The surface this nanobody covered on TsaE, a tRNA threonylcarbamoyladenosine biosynthesis protein from Bacteroidota, was largely helical. It mixed exposed hydrophobic side chains with acidic ones and continued into a proline-rich loop.

Target sequence: MTENNFSQKITTLKGLEKAAKQLIDWFPDQRVFAFYGKMGAGKTTFIQAVCRILGTPDNVTSPTFALINEYKTETGNSIFHFDFYRIKDMEEAFDLGYEDYFYSGQHCLIEWPEKIEPLLPPKYVEVKIEVGKDEERFLSAKLV

Starting nanobody: EVQLVESGGGLVQAGGSLRLSCVASGIISENNPSAWYRQPPGNERDWVATIYKDRTRYADSVKGRFTVSRDNAKNTLYLQMNSLEPEDTATYYCWDQPRKIWGQGTLVTVSS

The two are predicted to dock like this:
Amino acid sequence: MTENNFSQKITTLKGLEKAAKQLIDWFPDQRVFAFYGKMGAGKTTFIQAVCRILGTPDNVTSPTFALINEYKTETGNSIFHFDFYRIKDMEEAFDLGYEDYFYSGQHCLIEWPEKIEPLLPPKYVEVKIEVGKDEERFLSAKLV
Amino acid sequence: EVQLVESGGGLVQAGGSLRLSCVASGIISENNPSAWYRQPPGNERDWVATIYKDRTRYADSVKGRFTVSRDNAKNTLYLQMNSLEPEDTATYYCWDQPRKIWGQGTLVTVSS
């Protein structure tokens, strides 16, 4: 839907924080965010900014080997950060109980969602991070 | 090309049971997840249950009362609903996650 589209160019660290806030504000009722982009596109760095906007004091790192990290916010809510880069098959995500997280009402920030595409909920925010000329970043997002 | 048709809904008294079916017009592989969702009147669709191969998952609100199953030979997904409560009143939809298609839904009304 056209009013559900969002796009930003990111050239600075300050711009990164602004884009993260704008993303959350654009989709205030959404909790599941799937982040697409090539290795090195800045997905984890952007997710760090999103977590700061959501109010976590925790050190945010990619959970590549653990598949999921949980961060607590200052208000007592949780942020679930997924990285499916090293997943062996969809059975591993299914056995993790991914649906308990996606429907928890807590923010879910998913790296490498294409590895578990059939398991994504029917409705989520699709976020794409693309590298442009001169290492600029283009963030686009839409509600699926 | 693939279409999903739910059936088995109706009016039932609290404590009763219903079995819903979802028949696909094309082949449904057990190697892809299939799910039931429900939409209570005036609300968004809620996840109910998912089946993938021999694995099942259920929403907390239905755990122990509902059972999802699949008959691959018949291209049919089932939802057995026991001990029904008025809050189970909803239109029930099957969802083919790989193809991202919904059925048309079947209405379940549970009277007190």

Residues are numbered sequentially along each chain, not by an antibody scheme. All structures and outcomes here were computed, and none was confirmed by experiment. Each variant was built on the working design, the best so far, and compared with it.

The first edit was R57W in the binder's CDR2, where Arg57 rested against the target's Phe94 and Glu99. The variant ranked worse. It could not be placed reliably on the target, perhaps because the rigid indole was too bulky there.

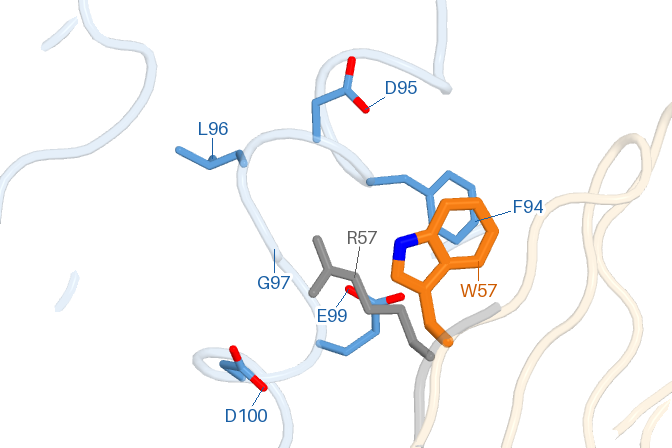
R57W near the target's Phe94 and Glu99, with the old side chain gray, the new one orange and target residues blue. Dashes in these pictures mark polar contacts in a single prediction; the text follows the consensus of the predictions, so the two can differ.

R57Y was paired with P33W in CDR1, where the binder's Pro33 lay against the target's Pro118 and Leu119. The predicted loss was large, and the binding geometry was again uncertain. Either ring could have crowded the interface.

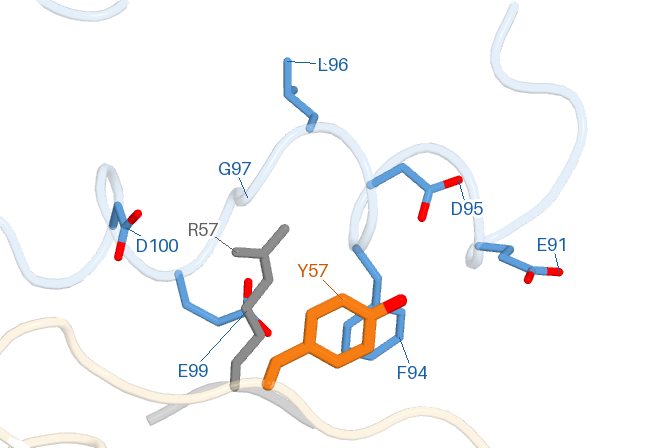
R57Y beside the target's Phe94, Asp95 and Glu99.

N31D, Y52G and K53R came together. The binder's Asn31 only grazed the target's Met90, Tyr52 lay across Met90, Glu91 and Phe94, and Lys53 formed a salt bridge with Glu91. Predicted binding was sharply reduced, with no dependable model of the complex. Losing the tyrosine ring was a plausible cause, though it was not tested alone.

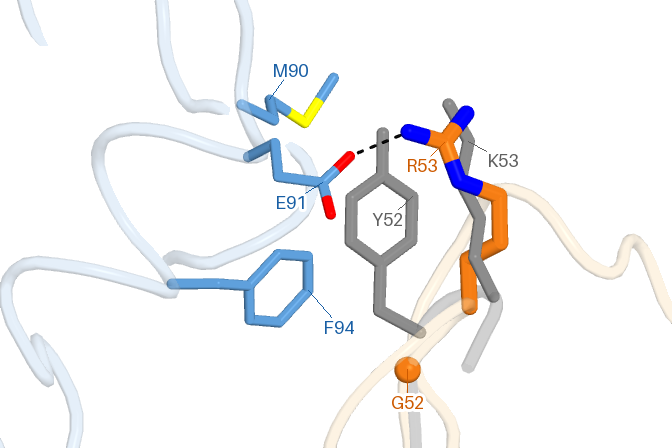
Y52G and K53R with the target's Met90, Glu91 and Phe94.

R57S put a small polar residue where arginine met the target's Phe94 and Glu99. Predicted binding was essentially unchanged, and the edit was not kept. Serine touched and hydrogen-bonded to Glu99, while elsewhere the binder's Arg55 stopped packing on Asp95 and Lys100 lost its salt bridge to Glu117. Position 57 apparently did not need a positive charge.

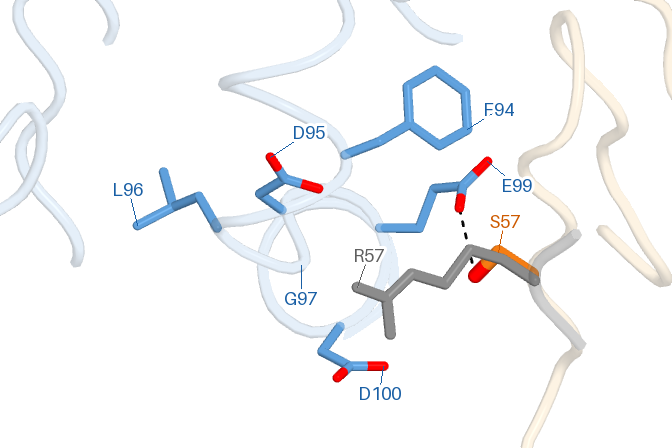
R57S near the target's Phe94 and Glu99.

R55Y in CDR2 was combined with K100R in CDR3. The binder's Arg55 had contacted the target's Glu91, Phe94 and Asp95, forming a salt bridge with the last, and Lys100 had paired with Glu117. The variant ranked better and became the working design. Tyr55 packed against Glu91 and Phe94, and Arg100 hydrogen-bonded to the backbone of Pro122. Aromatic packing, the backbone bond or both may have outweighed the lost salt bridges.

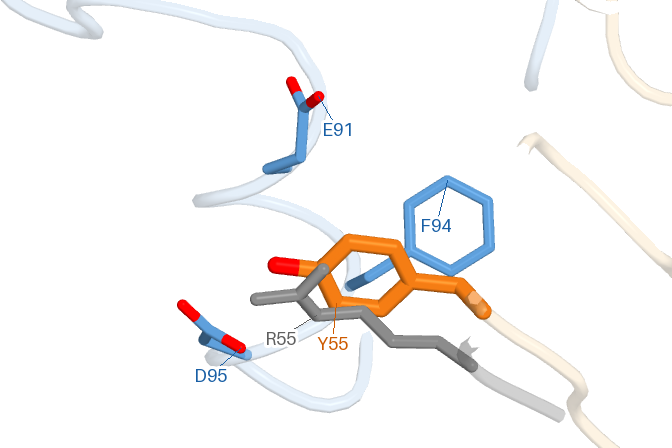
R55Y alongside the target's Glu91, Phe94 and Asp95.

R57T replaced an arginine that now lay against the target's Phe94 and Glu99, with a hydrogen bond to the former's backbone and a salt bridge to the latter. The variant ranked about level, so arginine stayed. Threonine touched both residues and hydrogen-bonded to Glu99, suggesting that a short side chain could do comparable work.

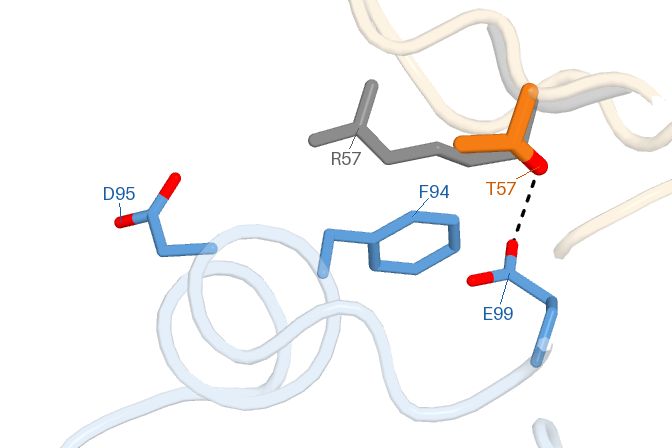
R57T with the target's Phe94, Asp95 and Glu99.

Y52W enlarged the binder's ring over the target's Met90, Glu91 and Phe94. The result was a predicted loss. Tryptophan reached the same residues, and the binder's Tyr37 gained packing on the target's Tyr103, so the contacts did not explain the drop. The larger ring may simply have fitted less well.

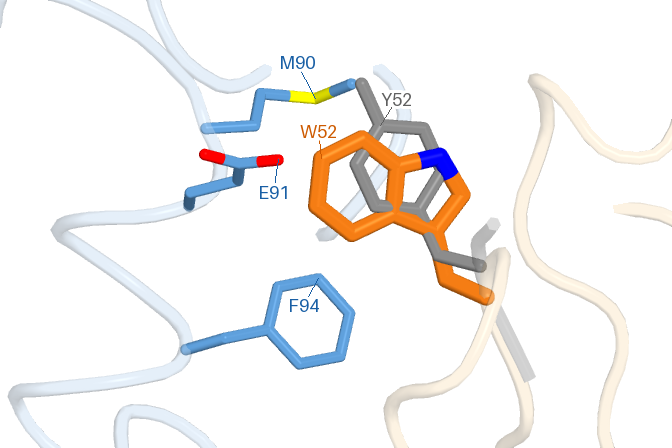
Y52W against the target's Met90, Glu91 and Phe94.

P33V changed the CDR1 proline, which by then touched the target's Met90, Pro118 and Leu119. Predicted binding improved, and the edit was carried forward. Valine kept Pro118 and Leu119 but no longer packed on Met90, so added contacts were not the explanation. Its branched shape, or release from proline's backbone constraint, may have helped.

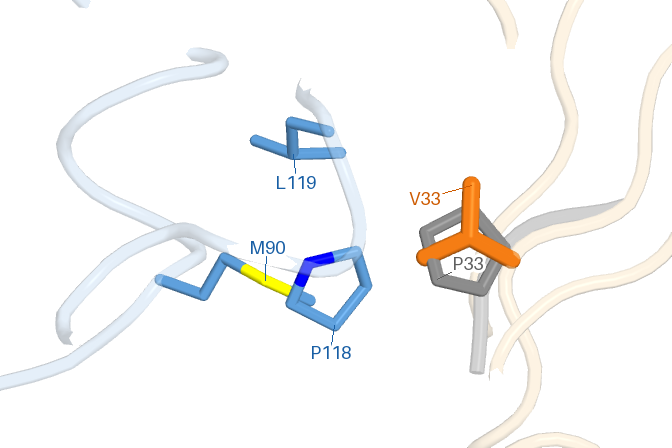
P33V among the target's Met90, Pro118 and Leu119.

Y52W returned alongside Y55F and R100Y. The binder's Tyr52 and Tyr55 shared the target's Glu91 and Phe94, Tyr52 also reached Met90, and Arg100 held the backbone of Pro122. This combination ranked worse. Both new CDR2 rings kept those partners, but Tyr100 merely brushed Glu117, and the binder's Lys53 lost its salt bridge to Glu91. Since Y52W had already ranked worse alone, little could be concluded about Y55F.

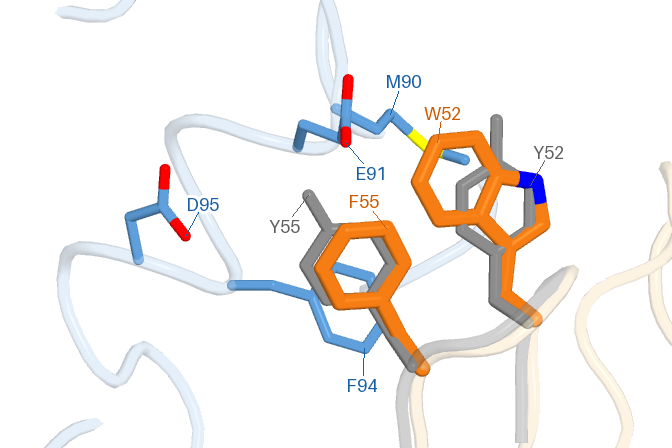
Y52W and Y55F with the target's Met90, Glu91, Phe94 and Asp95.

Y52R exchanged the ring covering the target's Met90, Glu91 and Phe94 for a flexible cation. A large predicted loss followed. Arginine touched Phe94 and paired with Glu91, but Met90 packing disappeared, as did Lys53's salt bridge and Val33's contacts with Pro118 and Leu119. New contacts elsewhere, including a salt bridge from the binder's Glu44 to the target's Lys123, suggested that the nanobody had shifted. Charge pairing seemed a poor substitute for the tyrosine's fit.

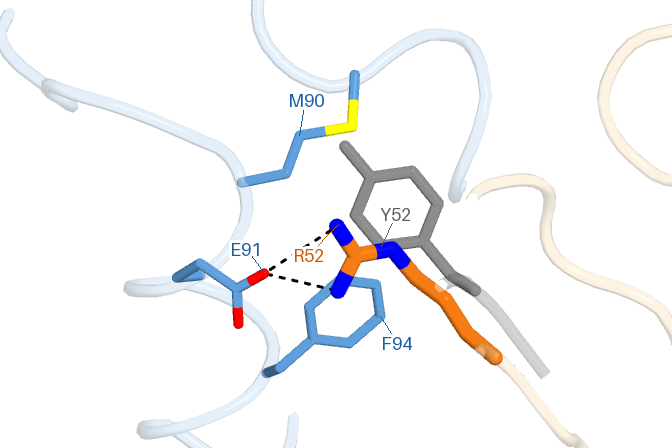
Y52R facing the target's Met90, Glu91 and Phe94.

Y52D and K53Q altered that same tyrosine and the lysine paired with the target's Glu91. The variant ranked far worse, and its placement was unreliable. Together the edits removed a ring and a positive charge and put a carboxylate near an acidic target residue, any of which could have hurt.

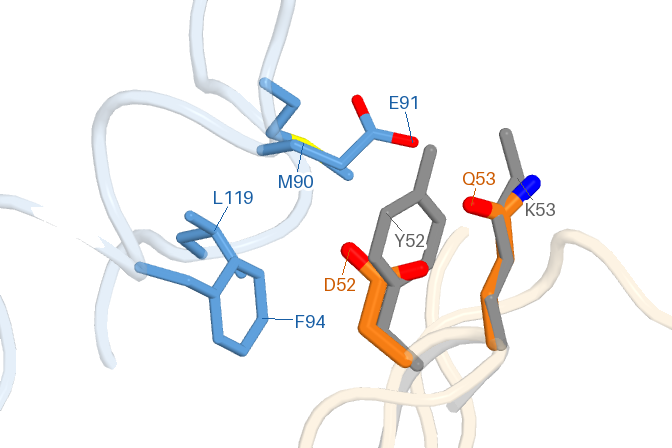
Y52D and K53Q near the target's Met90, Glu91 and Phe94, with the variant superimposed on the earlier design's pose.

W95M, in CDR3, replaced a tryptophan resting on the target's Pro122. It brought a predicted gain and joined the working design. Methionine kept that contact, the binder's Pro98 took over from Gln97 in packing on Pro118, and Arg100 added a hydrogen bond to the backbone of Pro121. The slimmer, flexible side chain probably let CDR3 settle more favorably against the target's loop.

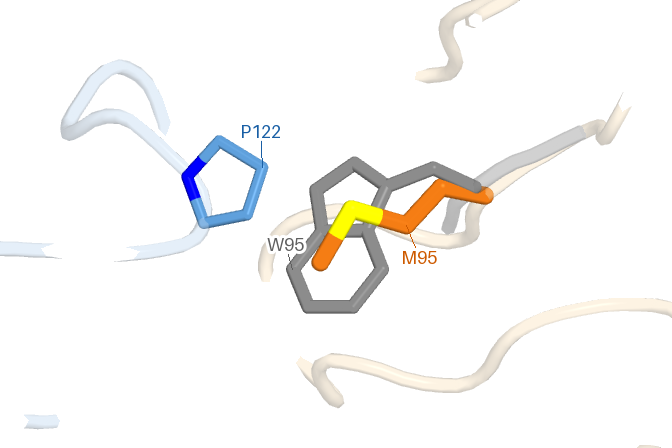
W95M next to the target's Pro122.

R100Y was then tried alone, removing an arginine that hydrogen-bonded to the backbone of the target's Pro121 and Pro122 and packed on Pro122. Predicted binding was reduced. Tyrosine instead bonded to Tyr124 and touched Val144. The binder's Tyr52 and Tyr55 gained hydrogen bonds, but Met95 left Pro122, and the bonds from Tyr37 to Tyr103 and from Gln97 to the Pro118 backbone were lost. Arginine's multiple donors likely suited the loop's carbonyls better than a single hydroxyl.

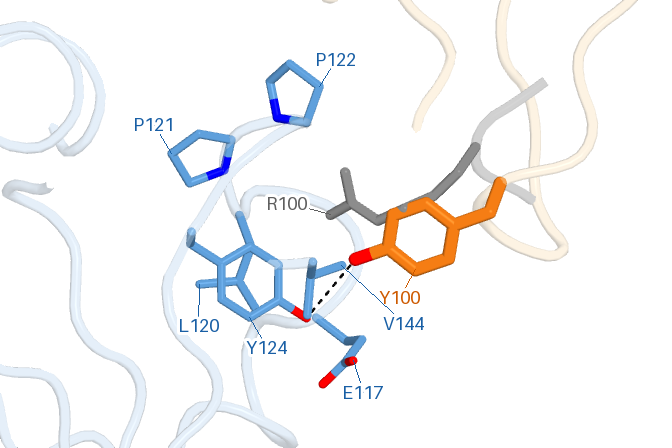
R100Y amid the target's Pro121, Pro122, Tyr124 and Val144.

R57V, Q97M and P98T were made together. The binder's Arg57 still had its packing and polar contacts with the target's Phe94 and Glu99, Gln97 hydrogen-bonded to the backbone of Pro118 and Leu120, and Pro98 lay on Pro118. The variant ranked better, and all three edits were retained. Val57 packed on Phe94 and Glu99, in keeping with the tolerance for small residues there. Met97 only skimmed Tyr103 and the proline-rich stretch, and Thr98 hardly met Pro118. The contacts offered no clear reason for the gain, and no single edit could be credited.

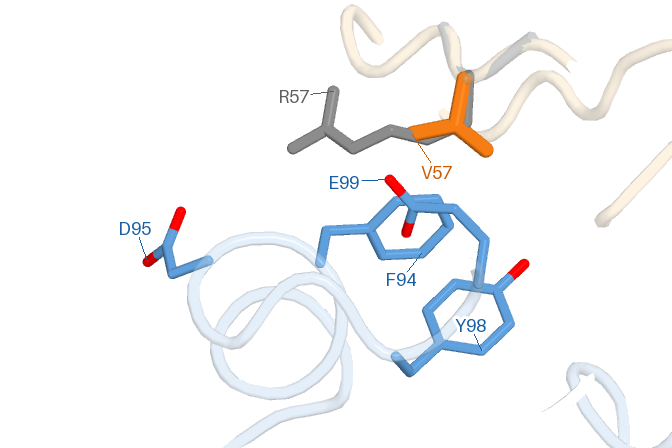
R57V beside the target's Phe94, Tyr98 and Glu99.

V33E, T50F and Y52P changed the binder's valine on the target's Pro118 and Leu119, a threonine in faint contact with Tyr98, and the tyrosine over Met90, Glu91 and Phe94. Predicted binding fell steeply, and no trustworthy complex emerged. A charge against hydrophobic residues, added bulk and a proline in place of the aromatic ring were all possible causes.

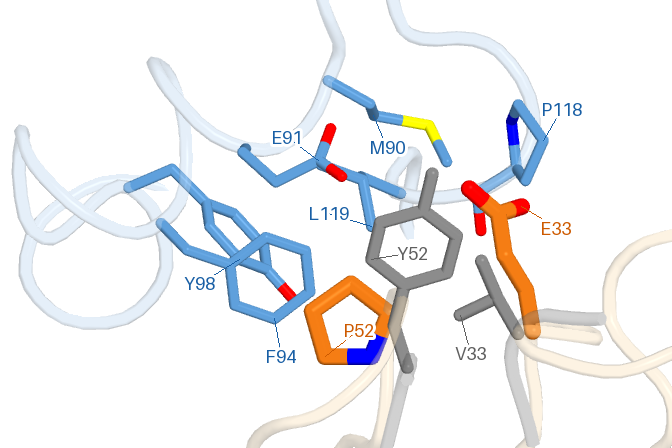
V33E and Y52P near the target's Met90, Phe94, Pro118 and Leu119, with the variant overlaid on the earlier design's pose.

The best design overall carried P33V, R55Y, R57V, W95M, Q97M, P98T and K100R. It ranked far better than the start, and its interface was predicted with confidence.

Final nanobody: EVQLVESGGGLVQAGGSLRLSCVASGIISENNVSAWYRQPPGNERDWVATIYKDYTVYADSVKGRFTVSRDNAKNTLYLQMNSLEPEDTATYYCMDMTRRIWGQGTLVTVSS

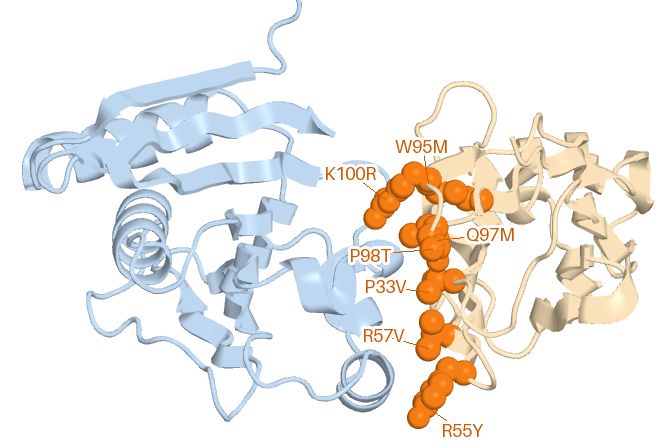
The whole final complex, with the target pale blue, the binder pale orange and side chains that differ from the start as orange spheres.

On the target's Met90, Glu91 and Phe94, the predictions favored tyrosine at binder position 52, as every variant that replaced it ranked worse. The best design flanked it with Lys53 pairing with Glu91 and Tyr55 packing on Glu91 and Phe94, though neither was tested alone. Position 57, facing Phe94 and Glu99, accepted small side chains and needed no charge.

Around the target's proline-rich stretch, the predictions favored compact hydrophobic valine at 33 against Pro118 and Leu119, flexible methionine at 95 against Pro122, and arginine at 100, which finally hydrogen-bonded to the backbone of Glu117, Leu120 and Pro121. The binder's framework residues Tyr37, Trp47 and Trp102, never edited, completed the interface on Glu99, Tyr103 and Pro122. The predictions argued against large aromatics at 57, tyrosine at 100, and enlarging Tyr52 or trading it for a charge, even one complementary to this acidic surface.